# Substitutions in a minibinder against a DUF6314 protein

The target is a DUF6314 domain-containing protein from Gammaproteobacteria.

Target sequence: MSVTERTGAVERPTIVSVLAVLAERLPQIRRLSIEVRSRKACGCTGRGQGEVVVRRASDGAIAFEERGSFELAATGARLPFRNALRWSVHADRIVLAHCRHDTRAGTRLLEFRAAVSQDRTTLHAAAPHQCGSDCYDARLNLVEDGFDLHWRITGPRKDEDLLHRYRSTLED

Starting binder sequence: MSKEKIKLAFPPEPIGFWFDLEVKPNEENRESVEKIKEALKRSGGKVNDEVKELFKKFVKEFLGLELDNFELEVEIEE

Here is the predicted structure of the unmutated complex.
């Protein structure tokens, strides 16, 4: 964040919120790694790595187009994966939506808000996302060159932890 | 002999990513692949409950994945 002060103005100290830092980092993301641990048979334990192409939607949202390769722990099989996320940045919140290939609007998943908390690197979802009998909760941690998104998914047939590590990359 | 491929895209969960499974028929999977193709022919190419059940059996047998709620897109190449 860069601030140019005018002559004669008195400025109070500026507090940079975790939301503002996240908003600045989202367009810089280029790579993704994924770790999934499922404690139920109907889950996908494994690891993945891939690329993120960041685009600006016409309404100003930041779209992540993700693709890569995921290795299943049970069999060692490697599967290509793809995903599409949309981040909508507002003054007091950042909204995360999951986009399906055939829909542009996406399904709203989570809303990250500035908290009263003194933790300057962590955002929690304002409320979990409920999908049927399954509960999807998440927290986001800012790290030096990006951020981590931790998912906790619980339900009658689900008991999963996911870690998505988003990073910017410099290559020669 | 032409080698056919079935491209399957499915999310393991609502927030998850789509897997793009490419299946080439072989001696071990041929019967299962043919069952899926025949079910698609009966449905006019539409993914219905029968196609999804056959796909669930296929991925459980050959990938060790037990699917629950999922979406499926199927493309057959010749």
């Amino acid at each position: 964040m860069s601030v140019t002060e005018r002559t004669g103005a008195v400025e109070r100290p500026t507090i940079v919120s975790v939301l503002a830092v996240l908003a600045e980092r989202l367009p810089q993301i280029r790579r993704l790694s994924i770790e999934v641990r499922s404690r139920k048979a109907c889950g996908c334990t494994g690891r993945g790595q891939g690329e993120v192409v960041v685009r600006r939607a016409s309404d100003g949202a930041i779209a992540f187009e993700e693709r890569g390769s995921f290795e299943l722990a049970a069999t060692g099989a490697r599967l290509p994966f793809r995903n599409a996320l949309r981040w909508s940045v507002h003054a007091d919140r950042i909204v995360l939506a999951h986009c399906r290939h055939d829909t542009r609007a996406g399904t709203r998943l989570l809303e990250f808000r500035a908290a009263v908390s003194q933790d300057r690197t962590t955002l929690h979802a304002a409320a979990p996302h409920q999908c049927g009998s399954d509960c999807y909760d998440a927290r986001l941690n800012l790290v030096e060159d990006g951020f981590d998104l931790h998912w906790r998914i619980t339900g009658p047939r689900k008991d999963e932890d996911l870690l998505h590590r988003y990073r910017s990359t410099l290559e020669d | 002999m032409s080698k056919e491929k079935i491209k399957l895209a499915f999310p393991p969960e609502p927030i998850g990513f789509w897997f793009d499974l490419e299946v080439k028929p072989n001696e071990e999977n041929r019967e299962s692949v043919e069952k899926i193709k025949e079910a698609l022919k009966r449905s006019g190419g539409k993914v219905n409950d029968e196609v999804k059940e056959l796909f669930k059996k296929f991925v459980k047998e050959f990938l060790g994945l037990e699917l629950d709620n999922f979406e499926l897109e199927v493309e057959i190449e010749e």

Nothing here was measured: every structure and outcome is a computed prediction.

## Design 1: A9→S, D20→A, E71→A

Q: Is the variant with A9→S, D20→A and E71→A expected to bind worse than the starting binder?

A: Yes, far worse, and the model cannot place it reliably. Binder strand residues D20 and E71 form salt bridges with target R82 and R100, respectively, while binder A9 only grazes R82. Alanine cannot pair with arginine, which may contribute, though the substitutions are not tested separately. The starting binder remains the template, the best design so far, on which new substitutions are made.

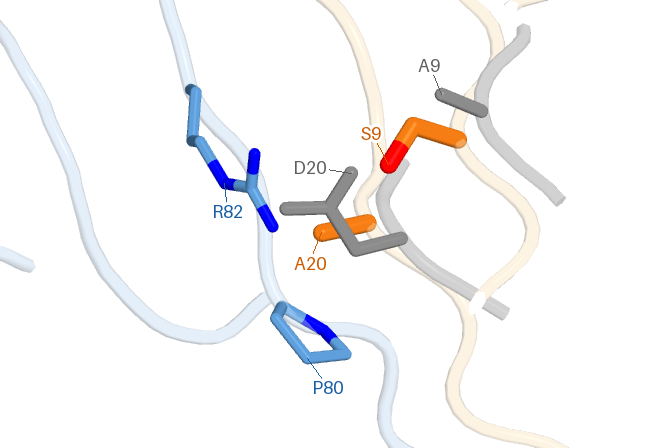
D20→A and A9→S beside target P80 and R82, with old side chains gray, new ones orange and target residues blue. Each close-up shows one of several predicted models, with close polar atoms joined by dashes; the text goes by what most predictions agree on, which may be fewer bonds.

## Design 2: F17→L, L65→A

Q: Is the variant with F17→L and L65→A predicted to be the better binder?

A: No, it is predicted comparable. At binder loop position 17, leucine keeps contact with target F81 and N83 but loses I34 and F70. Binder A65 still meets target L72, though no longer C44. Both positions seem to tolerate a smaller nonpolar side chain. The template is unchanged.

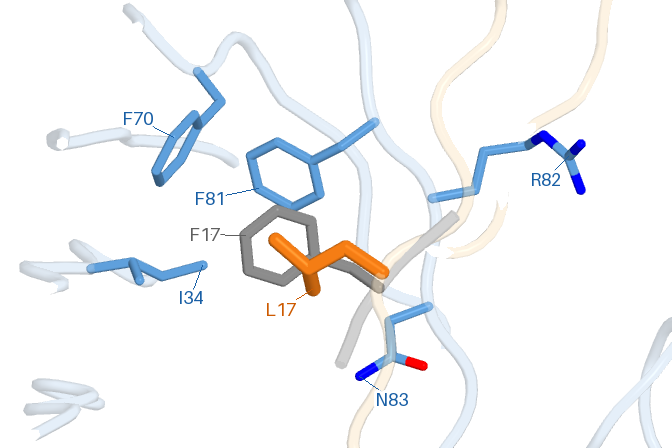
F17→L among target I34, F70, F81 and N83.

## Design 3: E13→A, D20→L

Q: How would you characterise the impact of E13→A and D20→L on the bound state?

A: It is predicted to be destabilised. Binder L20 keeps the backbone hydrogen bond to target P80 but gives up the salt bridge to R82. Binder A13 gains backbone hydrogen bonds to target Y136 and K158, which the glutamate only brushes. These gains apparently fail to offset the cost of this pair, so neither substitution is kept.

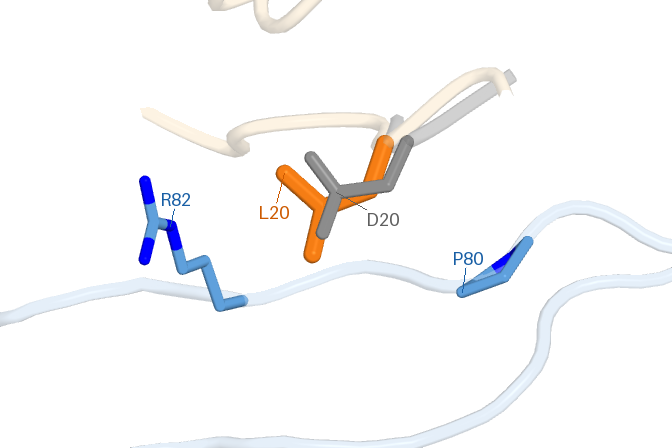
D20→L beside target P80 and R82.

## Design 4: F19→S, L21→I

Q: Are F19→S and L21→I expected to make the design bind worse?

A: Yes, worse, with no dependable bound arrangement. Binder F19 reaches from its strand into a hydrophobic patch of target C44, F70, L79 and F81, while binder L21 lies at the fringe. A small, polar serine cannot cover that patch, making F19→S the likelier cause. The template stands.

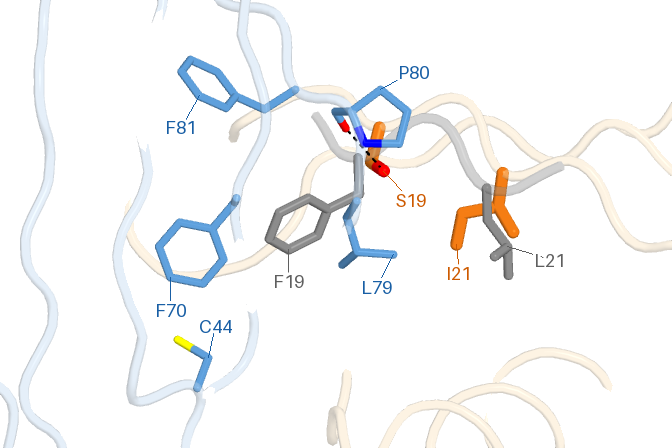
F19→S and L21→I near target C44, F70, L79 and F81.

## Design 5: E13→R, P14→E, D20→F, E71→D

Q: Is the variant with E13→R, P14→E, D20→F and E71→D predicted to be the better binder?

A: Yes, predicted far better. In the binder loop, R13 forms a salt bridge with target E160 and lies against L162. Binder E14 keeps proline's contacts with target H98 and Y136, adding hydrogen bonds to H129 and Y136 and packing against C131. Binder F10 also settles onto target G43, L72 and L79.

Binder F20 preserves the backbone bond to target P80, but the salt bridges to target R82 and R100 disappear. The new loop contacts and hydrophobic burial plausibly outweigh those losses, although no single substitution can be credited. All four enter the template.

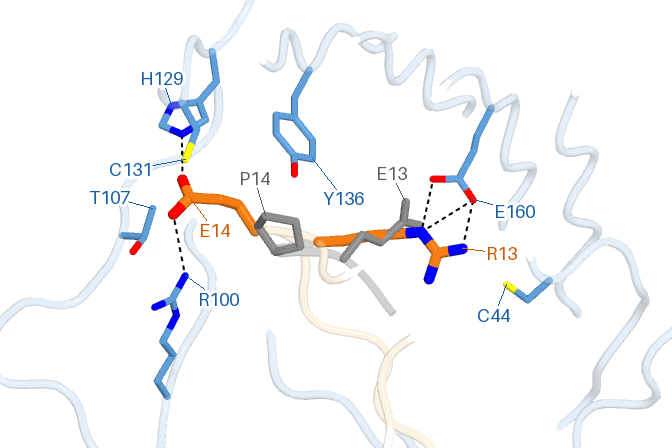
P14→E and E13→R with target H129, C131, Y136 and E160.

## Design 6: K7→A, F20→Y, L21→R, E66→D

Q: What do K7→A, F20→Y, L21→R and E66→D do to the bound state?

A: It is strongly destabilised in the prediction, and the binder's placement becomes uncertain. In the template, binder L21 rests on target L79 and binder F20 on target R82, while binder K7 and E66 make little or no contact. Putting a charged arginine beside a nonpolar leucine is one possible cost. None is retained.

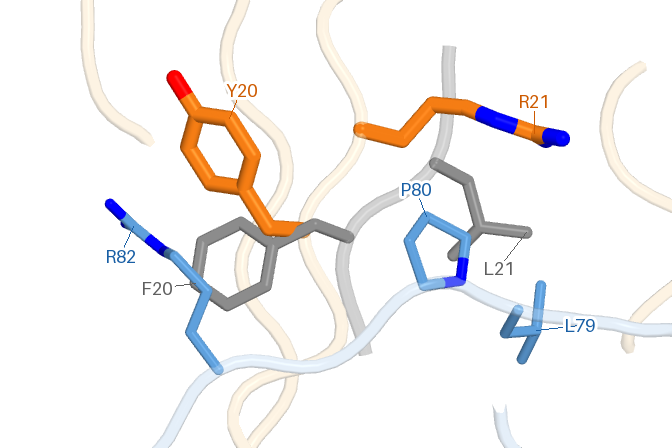
F20→Y and L21→R beside target L79, P80 and R82.

## Design 7: R13→S, I15→F, D68→L

Q: Is the variant with R13→S, I15→F and D68→L expected to bind worse?

A: Yes, far worse. Binder S13 and L68 lose the salt bridges to target E160 and R157. Binder F15 gives up isoleucine's packing against target L109, Y136 and W151, perhaps because the ring fits poorly, and the binder shifts. Either kind of loss could matter. The template stays.

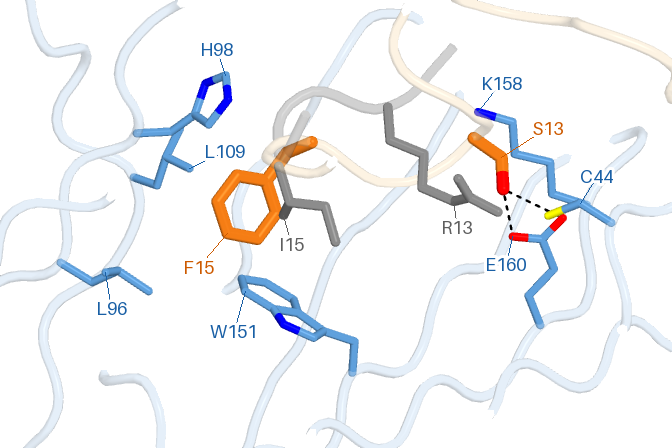
I15→F and R13→S with target H98, L109, W151 and E160.

## Design 8: E14→Q, G16→N, G64→Q

Q: Are E14→Q, G16→N and G64→Q predicted to give a better binder?

A: No, a far worse one. Binder Q14 lacks glutamate's hydrogen bonds to target H98, H129 and Y136. The binder moves, and its F10 leaves target G43, L72 and L79. Binder N16 gains a backbone hydrogen bond to target N83 and binder Q64 meets target T75, but replacing flexible glycines may strain these loops. All three substitutions are dropped.

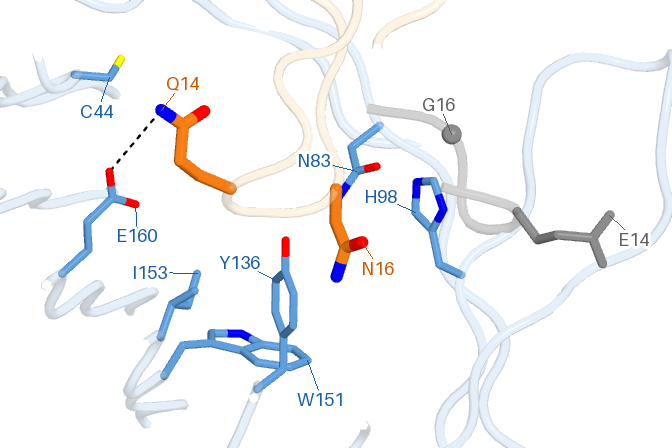
E14→Q and G16→N near target N83, H98 and Y136, with the old binder laid onto the new pose.

## Design 9: P11→Y, E73→Q

Q: How would you characterise the impact of P11→Y and E73→Q on the bound state?

A: It is predicted to be greatly destabilised. Binder P11 sits against target K158 and E160, whereas the tyrosine only skims target H98 in a shifted pose. Binder position 73 makes little contact either way. In this sequence, tyrosine seems to surrender proline's packing without finding a firm replacement. The template is unchanged.

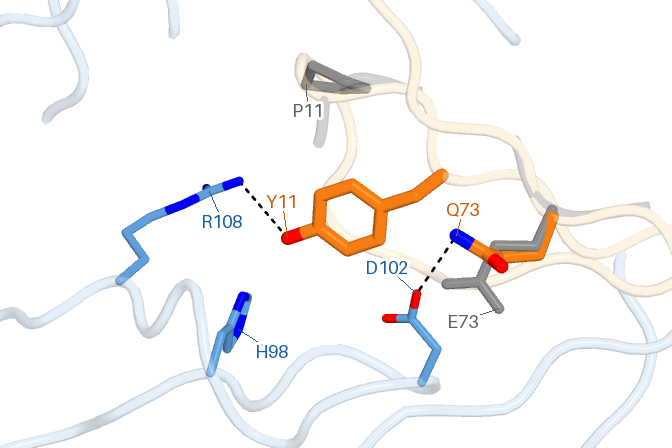
P11→Y and E73→Q near target H98, D102 and R108, with the old binder laid onto the new pose.

## Design 10: F17→Y, W18→Q

Q: Is the variant with F17→Y and W18→Q expected to bind worse?

A: Yes, far worse, and no convincing complex emerges. Binder F17 nestles among target I34, F70 and F81, where an added hydroxyl may be costly to bury. Binder W18 pairs with the backbone of target R82, and glutamine may support that strand less well. Either could be responsible, and neither is kept.

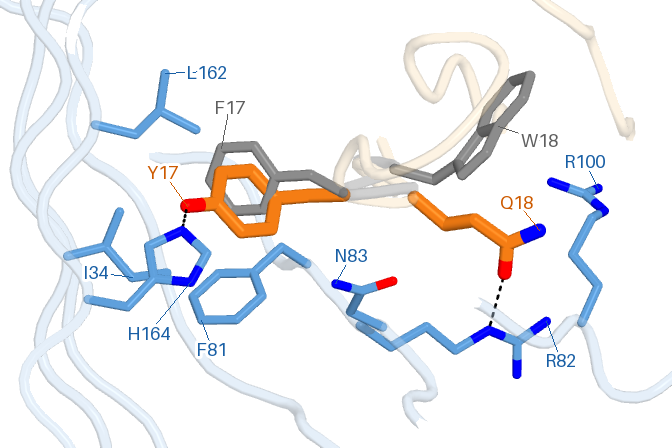
F17→Y and W18→Q with target I34, F81, R82 and N83.

## Design 11: R13→K, E14→F, L21→F, D68→E

Q: Is the variant with R13→K, E14→F, L21→F and D68→E predicted to be the better binder?

A: No, predicted far worse, with its position on the target unresolved. Binder K13 and E68 keep their charges but alter the reach toward target E160 and R157. Binder F14 cannot reproduce the side-chain hydrogen bond to target H129, and binder F21 adds bulk where leucine meets target L79. These possible costs cannot be separated. The template stands.

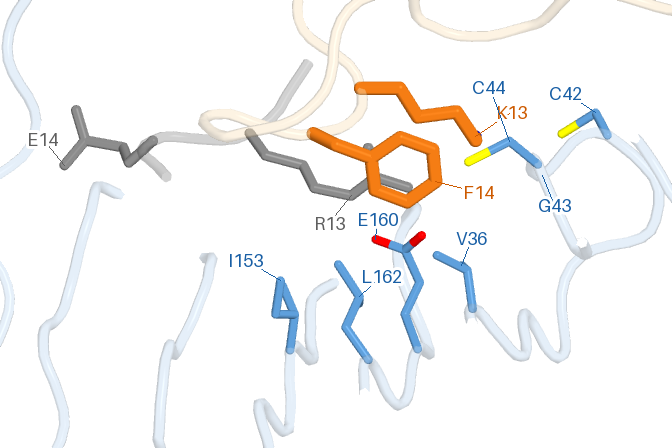
E14→F and R13→K near target C44, I153, E160 and L162, with the variant laid onto the earlier design's pose.

## Design 12: I15→S, F20→D

Q: How do I15→S and F20→D affect the bound state?

A: It is modelled as destabilised. Binder S15 still meets target Y136 but loses isoleucine's hydrophobic contacts with L109 and W151. Binder F10 also leaves target G43, C44 and L72. Binder D20 restores the salt bridge to target R82, apparently too little to repay the lost packing. Neither substitution carries forward.

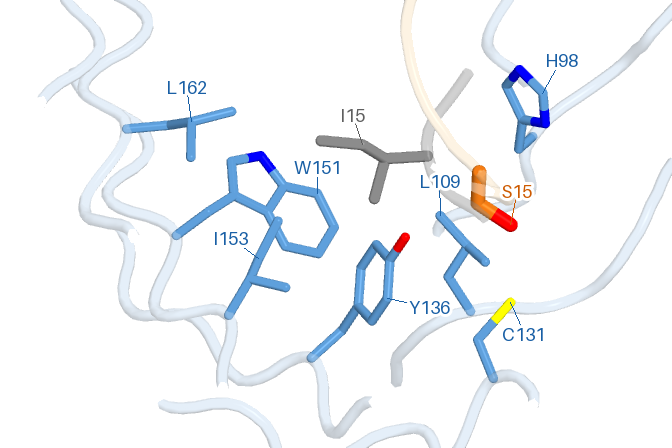
I15→S with target L109, Y136 and W151.

## Design 13: P11→Y, R13→E, N69→D

Q: Is the variant with P11→Y, R13→E and N69→D expected to bind worse?

A: No, it is predicted to bind better. The binder shifts and changes partners. Its Y11 lies against target R100, and its E13 forms a salt bridge with that same arginine, replacing the old bridge to target E160. Binder D69 pairs with target R157 and K158, and binder E14 with target K40, although these acids also approach the target's negative D134 and E160.

Matching acids to the target's basic residues probably favours the new pose. P11→Y also appears in design 9, so its effect seems to depend on the accompanying substitutions. All three join the template.

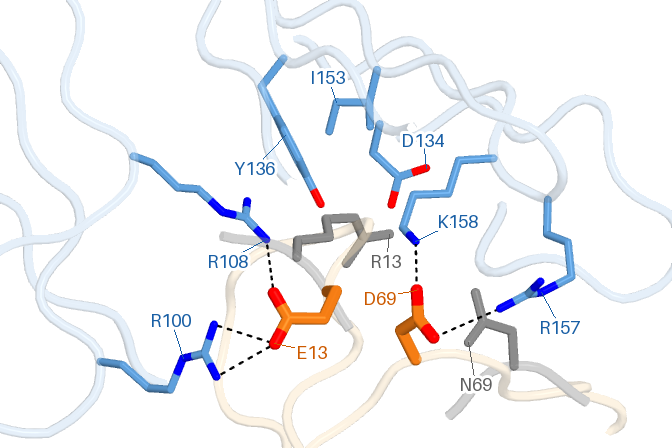
R13→E and N69→D with target R100, D134, R157 and K158.

## Design 14: F17→M, G64→M

Q: Is the variant with F17→M and G64→M predicted to be the better binder?

A: Yes, predicted better. Binder M17 keeps contact with target I34, F81 and N83 while losing H164. Binder M64 rests on target T75, which glycine scarcely reaches. Flexible, nonpolar methionines may fit these surfaces well, but some neighbouring contacts vanish, so the contacts only partly explain the gain. Both enter the template.

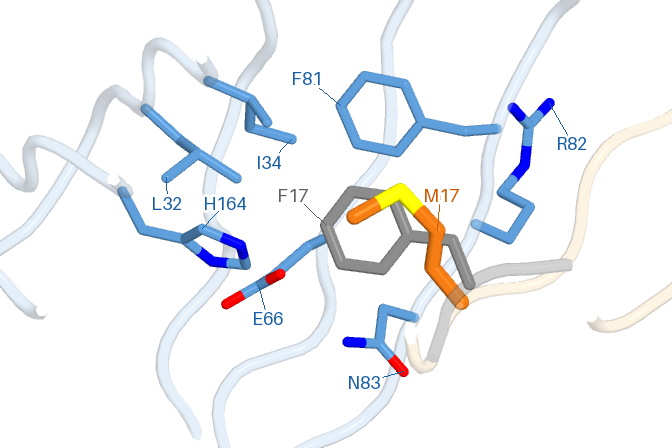
F17→M among target I34, F81, N83 and H164.

## Design 15: I15→L, F19→L

Q: How would you characterise the impact of I15→L and F19→L on the bound state?

A: It is predicted to be essentially unaltered. Binder L15 keeps target C44 and adds V36, while binder L19 loses C44 but still covers target F70, L79 and F81. Set against the serine in design 4, this suggests that position 19 needs hydrophobic bulk more than an aromatic ring. The template stays.

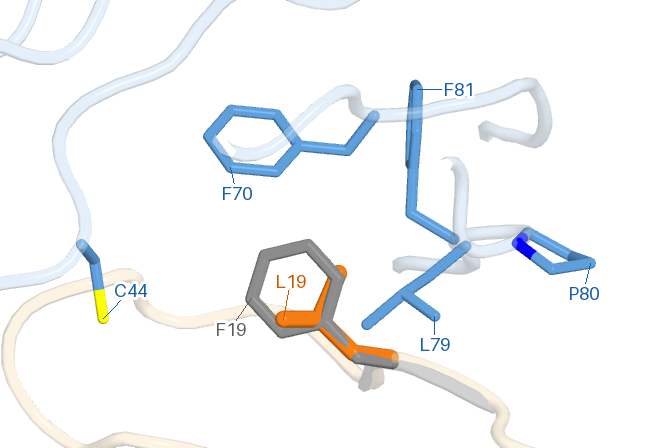
F19→L against target C44, F70, L79 and F81.

## Design 16: G16→Y, W18→F, D71→W

Q: Is the variant with G16→Y, W18→F and D71→W expected to bind worse?

A: Yes, far worse. Binder F18 lacks tryptophan's ring NH and loses the hydrogen bond to the backbone of target R100. Binder W71 loses aspartate's salt bridge to R100 and its hydrogen bond to target H101. Binder Y16 gains packing against target H98, R108, Y136 and W151, but the lost polar bonds, or glycine's flexibility, may matter more. None is retained.

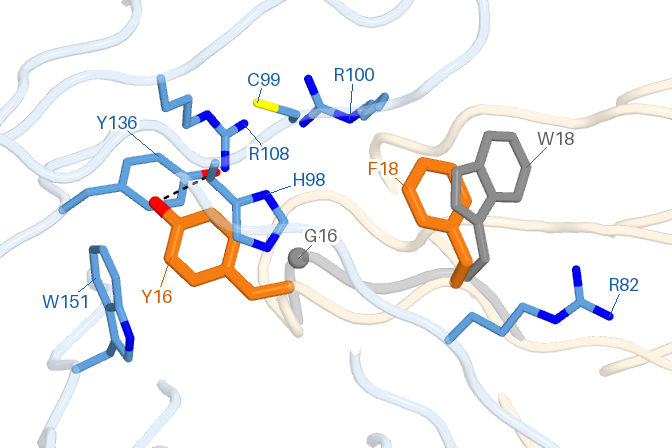
G16→Y and W18→F with target H98, R100, R108 and Y136.

## Design 17: Y11→S, F20→D, L63→K

Q: Are Y11→S, F20→D and L63→K predicted to give a better binder?

A: No, a far worse one. Binder S11 no longer reaches target R100, and K63, on a binder helix, loses leucine's contact with target L72. Binder D20 trades packing against target F81 for a salt bridge to R82. The binder shifts, breaking the bridges from its E13 and E14 to target R100 and K40. The replaced side chains may together hold the pose that permits those pairs. The template is unchanged.

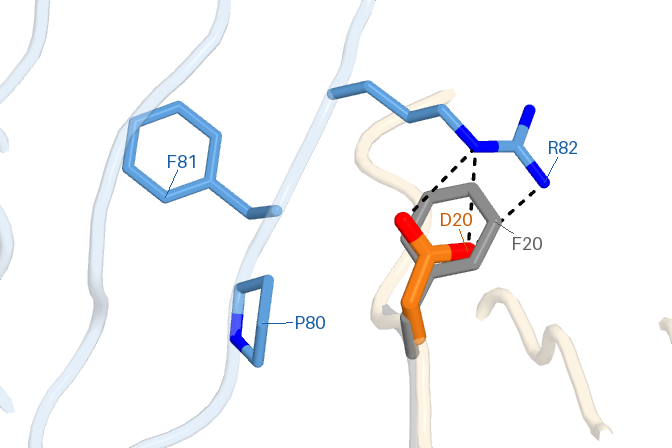
F20→D beside target P80, F81 and R82.

## Design 18: E73→Q, E75→K

Q: What do E73→Q and E75→K do to the bound state?

A: It is modelled as about the same. Binder strand position 73 only brushes target H101 before and after, and binder position 75 has no lasting contact. These charges probably lie too far out to matter. Neither substitution is kept.

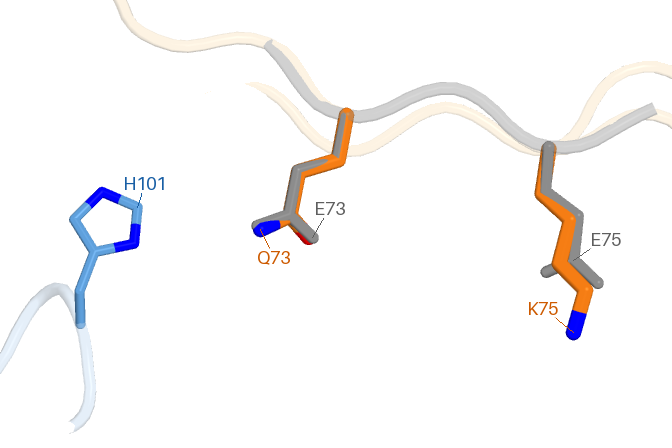
E73→Q and E75→K with target H101.

## The final design

Design 14 is the best overall and is predicted to bind far better than the starting binder. It carries P11→Y, P14→E, F17→M, D20→F, G64→M, N69→D and E71→D, with position 13 back at its original glutamate.

Final sequence: MSKEKIKLAFYPEEIGMWFFLEVKPNEENRESVEKIKEALKRSGGKVNDEVKELFKKFVKEFLMLELDDFDLEVEIEE

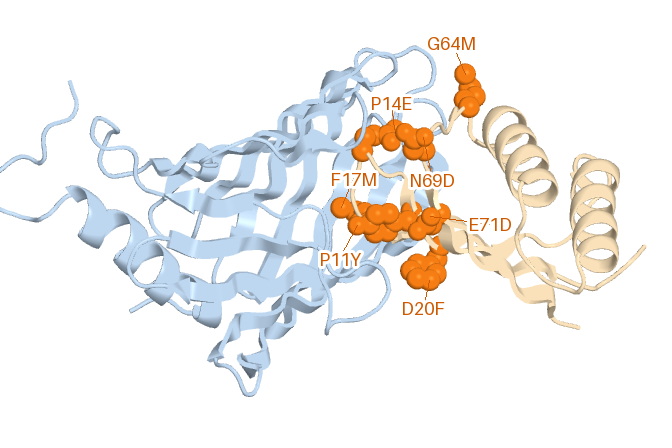
The whole final complex, with the target pale blue, the binder pale orange and side chains that differ from the start as orange spheres.

## What this target wants from a binder

The predictions favour a binder strand whose positions 18 and 20 pair with the backbone of target R82 and P80, supported by hydrophobic packing. Binder position 19 accepts phenylalanine or leucine against target F70, L79 and F81. Position 17 suits methionine and tolerates phenylalanine or leucine. Binder F20, a branched nonpolar residue at 15, L63 and M64 extend the packing.

Around this core, the predictions favour acids facing the target's basic residues: binder E13 and D71 with target R100, binder E14 with target K40, and binder D68 and D69 near target R157 and K158. Binder Y11 and W18 add aromatic packing against target R100, with tryptophan also donating a hydrogen bond.

Since substitutions come in groups, the warnings are inferences. The predictions disfavour designs with serine at binder position 15 or 19, tyrosine at 17 together with glutamine at 18, positive charge at 21 or 63, or a larger residue replacing G16. They also disfavour gaining a salt bridge to target R82 at the expense of nonpolar packing.